The target was dTDP-4-dehydrorhamnose 3,5-epimerase, a bacterial enzyme in the pathway that makes the sugar donor dTDP-L-rhamnose.

Target sequence: MNVVRTELEGVVIIDPRVFGDARGFFFESYRADRYAAAGLPACFVQDNHSCSAAGTLRGLHYQLPHPQGKLIRVVRGSIFDVAVDIRKGSPTFGRWVGVVLSAENKRQLYVPPGFAHGFCVPAEASEMEYKCTDFYAPEHEHGIVWNDPTIGIAWPVAQPLLSEKDSAFGPLTPDRPDLPTYERADR

The site spanned several strands and their neighbouring loops, mixing hydrophobic side chains with charged groups and accessible backbone. Set against it was a helical minibinder of 90 residues.

Starting binder sequence: SAYNPEKLAELIMFAIKLEMEVGKEIKNGEVKIEMFEELNVLKDDLEKLSVKGSMPPKEYRKLMKKTKEDLEKMKEKIKEKIKELKKAAQ

Modelled complex:
Amino acid sequence: MNVVRTELEGVVIIDPRVFGDARGFFFESYRADRYAAAGLPACFVQDNHSCSAAGTLRGLHYQLPHPQGKLIRVVRGSIFDVAVDIRKGSPTFGRWVGVVLSAENKRQLYVPPGFAHGFCVPAEASEMEYKCTDFYAPEHEHGIVWNDPTIGIAWPVAQPLLSEKDSAFGPLTPDRPDLPTYERADR
Amino acid sequence: SAYNPEKLAELIMFAIKLEMEVGKEIKNGEVKIEMFEELNVLKDDLEKLSVKGSMPPKEYRKLMKKTKEDLEKMKEKIKEKIKELKKAAQ
């Protein structure tokens, strides 16, 4: 298992070790002891599975109160998966990272609490599965507009298919009352 | 600032298309795994290019150019490997 730390603290890529032969492949898609040693949380309480058509964009979403960490992988197709630092007072506030996740590359992305999450489906209908550290609470869901020019995400889809809700979110500004607060992890 | 989201988006799509070609055309499991590992290294450089102000503009432009050149080299490597595998199956 290889752990790649991104430019955003706490946002990490997991490259599982894959064993292949003529019949197919095997890899551990989650293993609590090794993932905790990589800095991921010890407990995930909800798994979600979705399928999205080519051109779909979903996000940018976060939940507060009850913020979620998400461990994301793709089981069919390919997505461009994005995390945005939305923590008030963070040294990387408003910065983003994006990672190509696919059934073929088997890469996973961990997006910690305090980050907004979104993805797009650039080429073919894709299915993703993700583990959450806290339960989905739709009454506590918030969003940042997907094309915020201050964030400047390099989406590989020019004219994405969006829900009305996702197209209507406002921009990220430091004075929004609905943002998590940055906490230094000194210990 | 040297940050260029349009060019970065093009390189991201280029990397996606190369990955899809490897998945479709290369059936040997070990060769496929090796090529995805090489592609993942190139995608890590794309991740670095996504963070505004993470490096000086000259360094950013240099990494952008290098990443594009490496993706182009990877494209040619994939083409050659596909030809080798097709010839070996004859």
């Amino acid at each position: 298992m290889n752990v790649v730390r991104t430019e955003l603290e706490g946002v990490v890529i997991i490259d599982p070790r894959v064993f292949g032969d003529a019949r197919g492949f095997f890899f551990e898609s989650y293993r609590a002891d090794r993932y905790a040693a990589a800095g991921l949380p010890a407990c995930f309480v909800q798994d979600n599975h979705s399928c999205s058509a080519a051109g779909t964009l979903r996000g940018l979403h976060y939940q507060l109160p009850h913020p979620q960490g998400k461990l994301i992988r793709v089981v069919r197709g390919s997505i461009f998966d994005v995390a945005v630092d939305i923590r008030k007072g963070s040294p990387t506030f408003g910065r983003w990272v994006g990672v190509v996740l696919s059934a073929e590359n088997k890469r996973q992305l961990y997006v910690p609490p305090g980050f907004a999450h979104g993805f797009c489906v650039p080429a073919e209908a894709s299915e993703m599965e993700y583990k959450c550290t806290d339960f989905y609470a739709p009454e506590h869901e918030h969003g940042i507009v997907w094309n915020d020019p201050t964030i400047g995400i390099a989406w590989p889809v020019a004219q994405p298919l969006l829900s009305e809700k996702d197209s209507a979110f406002g921009p990220l500004t430091p004075d929004r009352p609905d943002l998590p607060t940055y906490e230094r992890a000194d210990r | 600032s040297a940050y260029n989201p349009e060019k970065l988006a093009e390189l991201i799509m280029f990397a996606i298309k190369l990955e899809m070609e490897v998945g479709k055309e290369i059936k040997n499991g070990e060769v496929k795994i090796e090529m995805f590992e090489e592609l993942n290294v190139l995608k890590d450089d794309l991740e670095k290019l996504s963070v505004k102000g993470s490096m000086p503009p000259k360094e950013y432009r240099k990494l952008m150019k290098k990443t594009k050149e490496d993706l182009e080299k990877m494209k040619e490597k994939i083409k050659e490997k596909i030809k080798e595998l097709k010839k070996a199956a004859q």

The binder's first helix lay across the target's F80, V100, P122, A154 and P156. Its second helix ran from the target's E104 and R107 towards W96, and the following loop reached R95. All structures and binding outcomes here were computed rather than measured, with a model scoring each interface.

## Variant 1: K52F

K52F came out level with the starting design, which remained the running best. In the loop after helix 2, the lysine had hydrogen-bonded to the backbone of the target's T150 and I151, and through its own backbone to R95. Phenylalanine only grazed R95, so those bonds appeared dispensable.

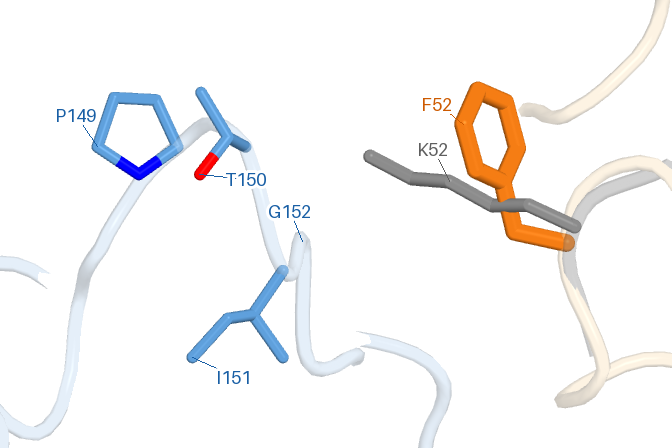
K52F is shown near target P149, T150, I151 and G152, with the old side chain gray, the new one orange and target residues blue. Here and below, any dashes link polar atoms that lie close in one sampled model; the description keeps to bonds found in a majority of the models.

## Variant 2: G29E/S50T

G29E/S50T was superior by the score and became the running best. Early in helix 2, glutamate reached the target's G24 and F25, where glycine had made no lasting contact. At the helix's far end, threonine kept serine's contacts with target W96, added packing against V97 and hydrogen-bonded to the G98 backbone. Threonine offers a methyl group beside its hydroxyl, which plausibly suited this strand, but either replacement could have supplied the gain.

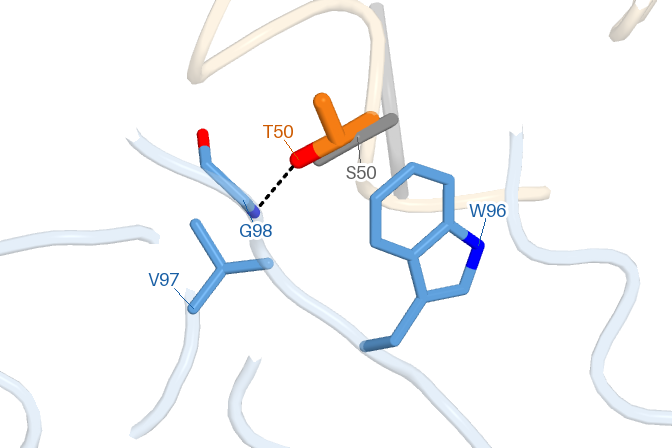
S50T is shown beside target W96, V97 and G98.

## Variant 3: F36K

F36K came out behind in the prediction and was dropped. The phenylalanine on helix 2 had rested against the target's E104 and N105, whereas lysine touched only N105. A positive charge might seem a natural partner for E104, but no salt bridge formed. The broad ring probably covered this polar loop better than a flexible chain could.

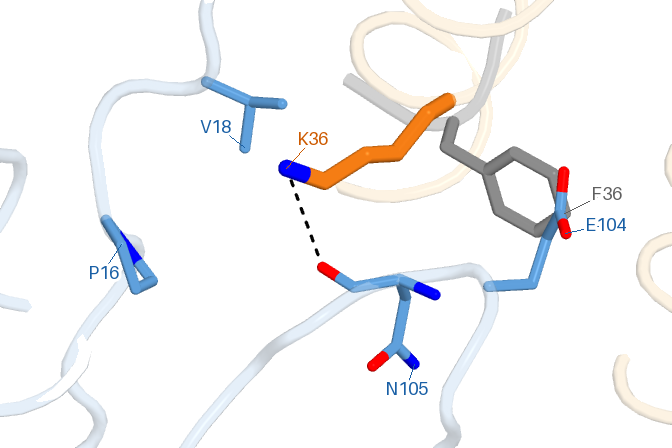
F36K is shown with target P16, V18, E104 and N105.

## Variant 4: E29M/V51R

E29M/V51R left the score essentially unchanged and was not kept. Methionine still lay against the target's G24 and F25 and also reached G20. In the binder's loop, arginine retained valine's contact with target E7 but lost R95, while binder T50 lost its backbone bond to target W96. Gains and losses may have cancelled.

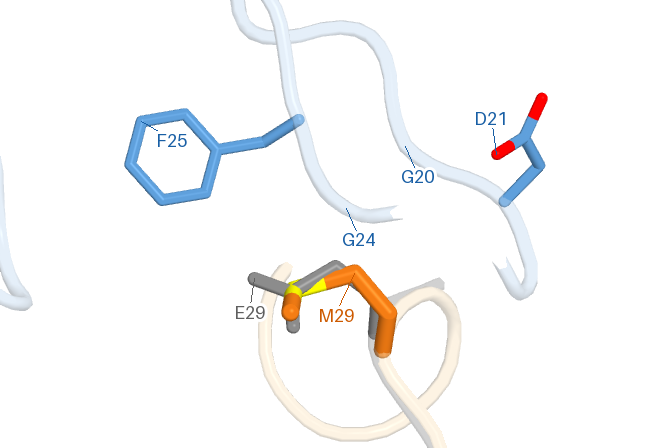
E29M is shown beside target G20, D21, G24 and F25.

## Variant 5: Y3N/E30W

By the score, Y3N/E30W was inferior, and the running best stood. The tyrosine in the binder's opening loop had packed against target G152 and bonded to its backbone; the shorter asparagine found no steady partner. On helix 2, tryptophan settled against target G20, which glutamate had only brushed, while binder E29 lost target F25. Removing the tyrosine was a plausible cause, though not an isolated one.

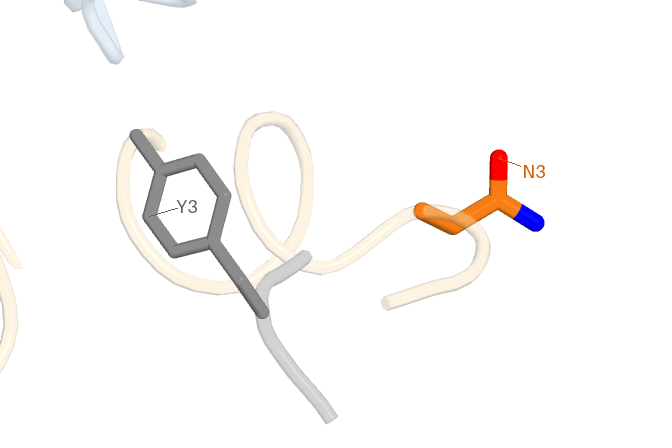
Y3N is shown with the old binder laid onto the new pose, and no target residue close enough to draw.

## Variant 6: K43N

K43N came out ahead in the prediction and was carried forward. Both side chains, midway along helix 2, only skimmed the target's V100, N105 and R107, so direct contacts did not explain the result. Elsewhere, binder Y3 regained a hydrogen bond to target W96, and binder T50 packed against G98. Removing a positive charge near R107 may also have helped.

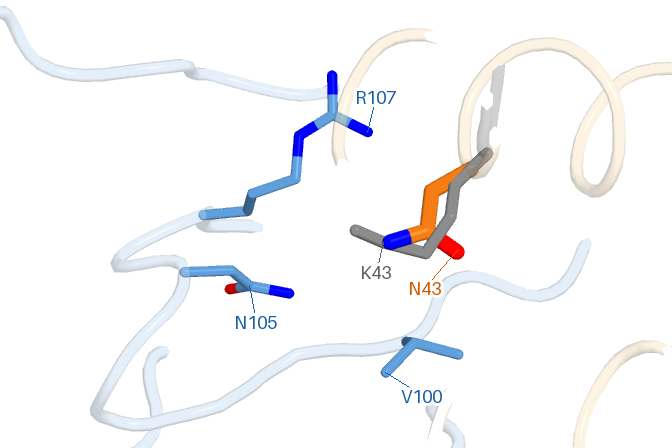
K43N is shown near target V100, N105 and R107.

## Variant 7: L8D/E19N

L8D/E19N came out far behind the running best and was discarded. On helix 1, leucine had packed against the target's W96 and A154, but aspartate scarcely reached A154. Further along, asparagine lost glutamate's hydrogen bonds to target S102 and N105. A charge facing a hydrophobic patch and a shortened polar side chain could each have been costly, and their shares were not separated.

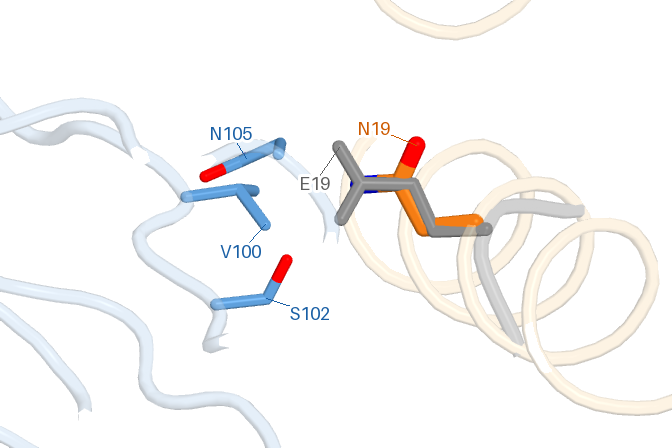
E19N is shown with target V100, S102 and N105.

## Variant 8: N28G/T50S

The prediction hardly distinguished N28G/T50S from the running best, which stayed in place. Binder loop position 28 had no steady target contact either way. Serine kept its hold on target W96 but gave up threonine's contacts with V97 and G98. This cautioned against crediting threonine alone for the gain in variant 2.

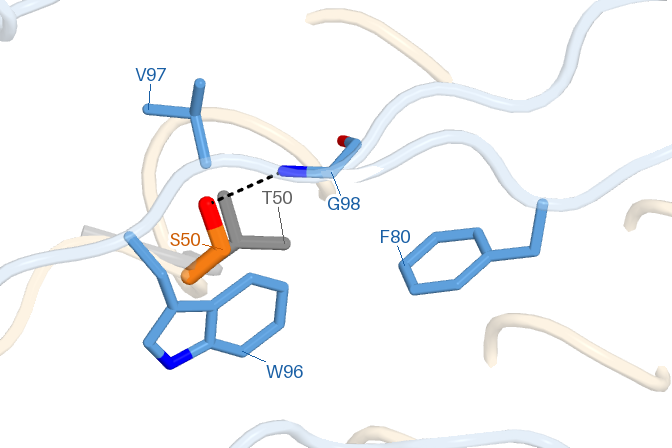
T50S is shown beside target F80, W96, V97 and G98.

## Variant 9: N40Q/T50Y

N40Q/T50Y proved inferior by the score and was set aside. On helix 2, glutamine still hydrogen-bonded to target R107 but lost asparagine's packing there, and binder D44 lost its salt bridge to that arginine. Tyrosine lay against the target's F80, W96 and G98 without threonine's hydrogen bonds. The ring may have been too bulky for a close approach to the strand, although the disturbance around R107 could also have been responsible.

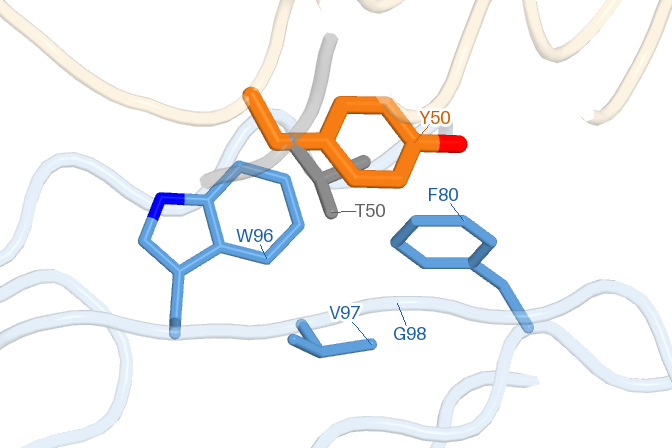
T50Y is shown with target F80, W96, V97 and G98.

## Variant 10: M20Y/K52Y

With M20Y/K52Y the score held about steady, and neither replacement was retained. On helix 1, tyrosine exchanged methionine's contact with target A123 for one with E124. The loop tyrosine lost lysine's backbone bond to target R95 and made only glancing contacts, again suggesting that little depended on binder K52.

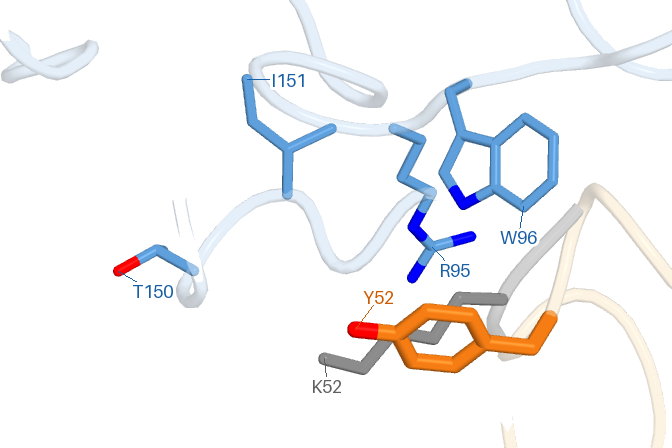
K52Y is shown near target R95, W96, T150 and I151.

## Variant 11: E29Q/V51K

E29Q/V51K roughly tied with the running best and did not replace it. Glutamine touched the target's G20 and G24 just as glutamate had, so the charge seemed unnecessary. Lysine kept valine's contact with target E7 but not V97. Binder T50 also lost its hydrogen bonds to target W96 and G98, with no evident net cost.

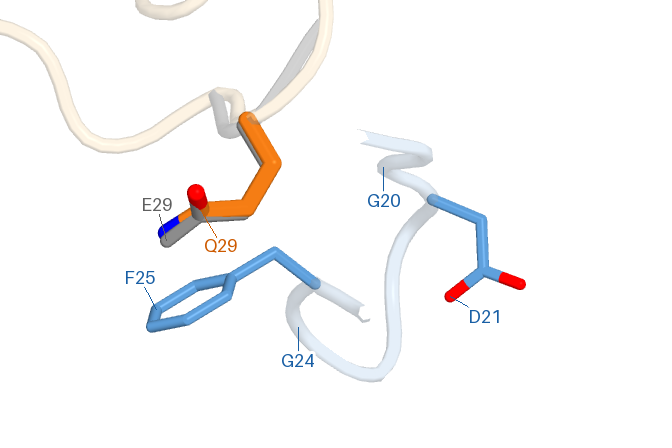
E29Q is shown beside target G20, D21, G24 and F25.

## Variant 12: P5I/D44E

P5I/D44E came out neither ahead nor behind and was not adopted. At the start of helix 1, isoleucine added target G152 to proline's contact with A154. On helix 2, the longer glutamate stayed against target V4 but traded the R107 salt bridge for a hydrogen bond to N2. The contacts seemed to be redistributed to little overall effect.

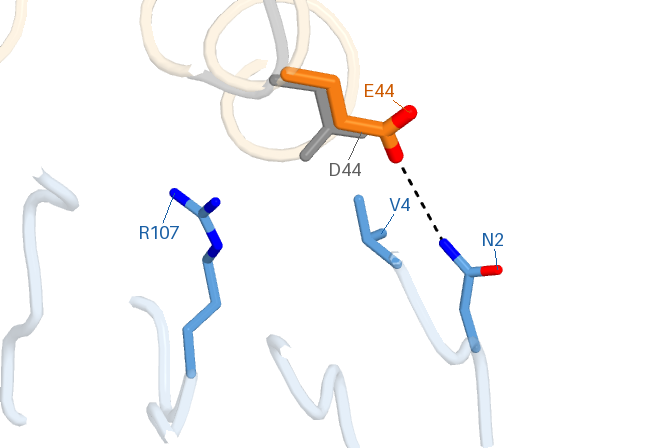
D44E is shown with target N2, V4 and R107.

## Variant 13: F36M

F36M was comparable by the score, so phenylalanine stayed. Methionine preserved the packing against both E104 and N105 of the target. Considered alongside the lysine of variant 3, this suggested that the position called for a sizeable nonpolar side chain, which did not have to be aromatic.

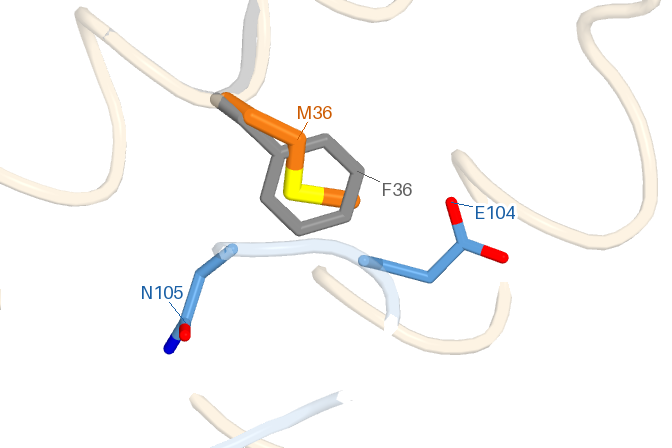
F36M is shown beside target E104 and N105.

## Variant 14: D44N/V51R

D44N/V51R made no clear difference in the prediction and was not carried forward. Asparagine kept the contact with target V4 and replaced the salt bridge to R107 with a hydrogen bond. Arginine lay against target T6 and E7, where valine had touched E7 and V97. A negative charge at binder position 44 therefore appeared optional, at least in this pairing.

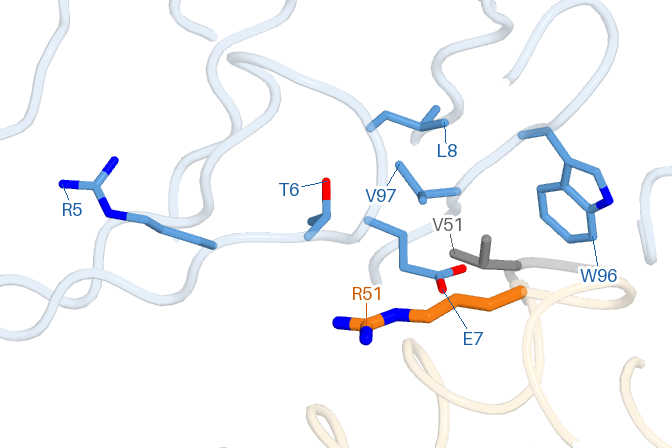
V51R is shown among target R5, T6, E7, L8, W96 and V97.

## Variant 15: M20K/E29I

M20K/E29I finished about even, leaving the running best unchanged. Lysine only brushed the target's A123 and E124, losing methionine's packing on A123. Isoleucine kept glutamate's contact with target G24 but not G20. Both binder positions seemed tolerant of quite different chemistry.

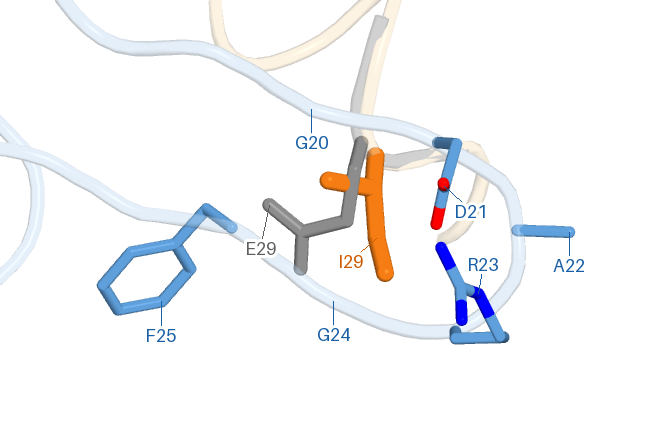
E29I is shown beside the target loop from G20 to F25.

## Variant 16: I16V

I16V was on a par with the running best and was not kept. Although one carbon smaller, valine on helix 1 still packed against the target's V100 and P122. Either branched hydrophobic side chain apparently covered this patch adequately.

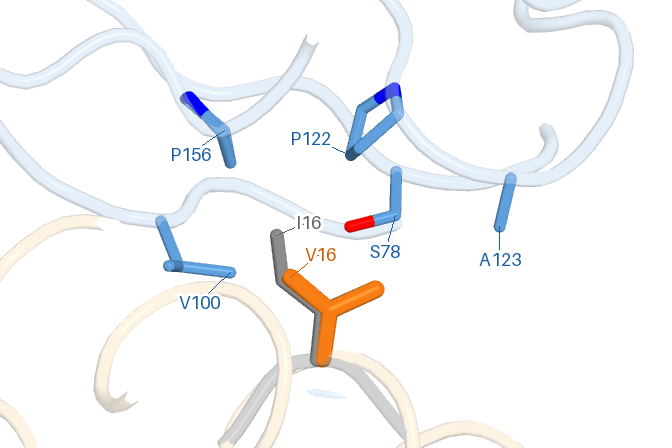
I16V is shown with target S78, V100, P122, A123 and P156.

## Variant 17: I16V/I33V

I16V/I33V came out level in the prediction, and both isoleucines remained. Binder V16 again met target V100 and P122, while V33 on helix 2 preserved the contact with target V18. Trimming both side chains left their partners unchanged, which fitted the outcome.

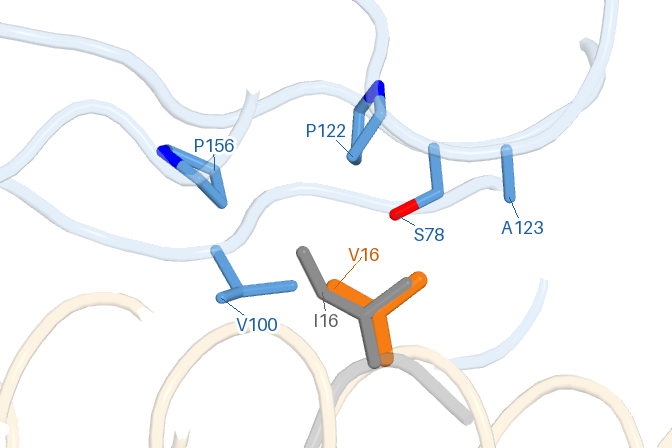
The I16V replacement of this pair is shown near target S78, V100, P122, A123 and P156.

## Variant 18: A15L/E47V

A15L/E47V was superior by the score and became the running best. On helix 1, leucine reached target V100, where alanine had made no steady contact. On helix 2, valine packed against target I13 and V99 in place of glutamate's T6 and V97. Binder N43 also gained a hydrogen bond to the target's V100 backbone. Better hydrophobic coverage of the strands was a likely reason, perhaps aided by removing a negative charge near target E7, but neither replacement was tested alone.

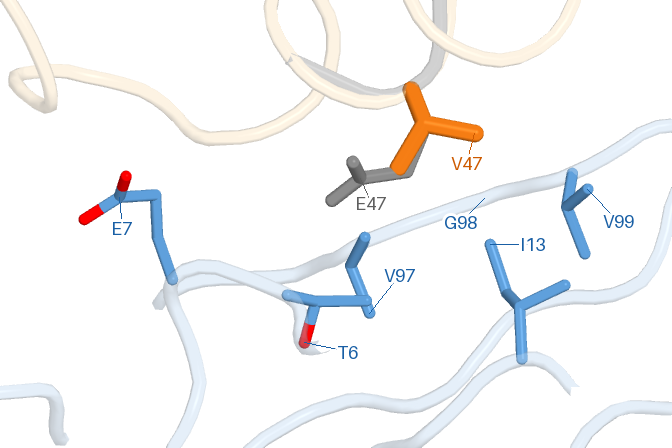
E47V is shown among target T6, E7, I13, V97, G98 and V99.

## The overall best and what the target favored

Variant 18 was the best design overall. It carried A15L/G29E/K43N/E47V/S50T relative to the starting design and came out far ahead of it, with a confidently predicted interface.

Final binder sequence: SAYNPEKLAELIMFLIKLEMEVGKEIKNEEVKIEMFEELNVLNDDLVKLTVKGSMPPKEYRKLMKKTKEDLEKMKEKIKEKIKELKKAAQ

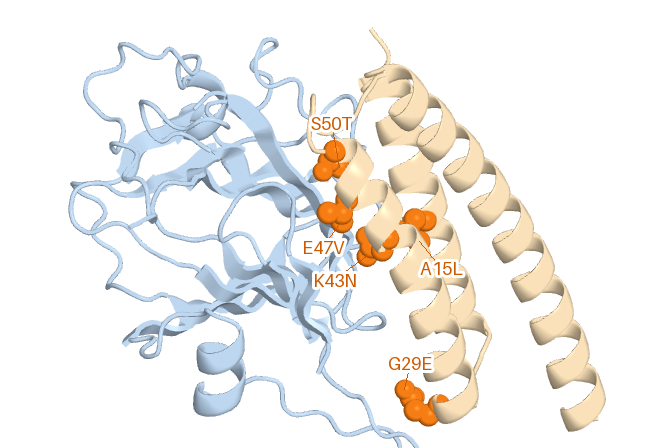
The whole final complex is shown with the target pale blue, the binder pale orange and the side chains that differ from the start as orange spheres.

The predictions favored a binder that met the target's nonpolar surface with hydrophobic side chains from both helices. Binder L8 faced target A154, L15 and I16 covered V100, and V47 met I13 and V99. Binder I12 and M13 packed around target P156, although they were never varied. At binder position 36, phenylalanine or methionine suited the target's E104 and N105, and valine sufficed at positions 16 and 33.

Around that packing, the favored design placed polar groups within hydrogen-bonding reach: binder Y3 at target W96 and G152, E19 at S102 and N105, and a neutral N43 at the V100 backbone. A small hydroxyl-bearing residue at binder position 50 fitted beside target W96. Binder positions 20, 29, 44, 51 and 52 were more permissive.

The predictions argued against lysine at binder positions 36 and 43. On the less certain evidence of paired replacements, they also discouraged a charge at position 8 together with a shortened residue 19, loss of Y3 together with tryptophan at 30, and a bulky ring at 50 together with glutamine at 40.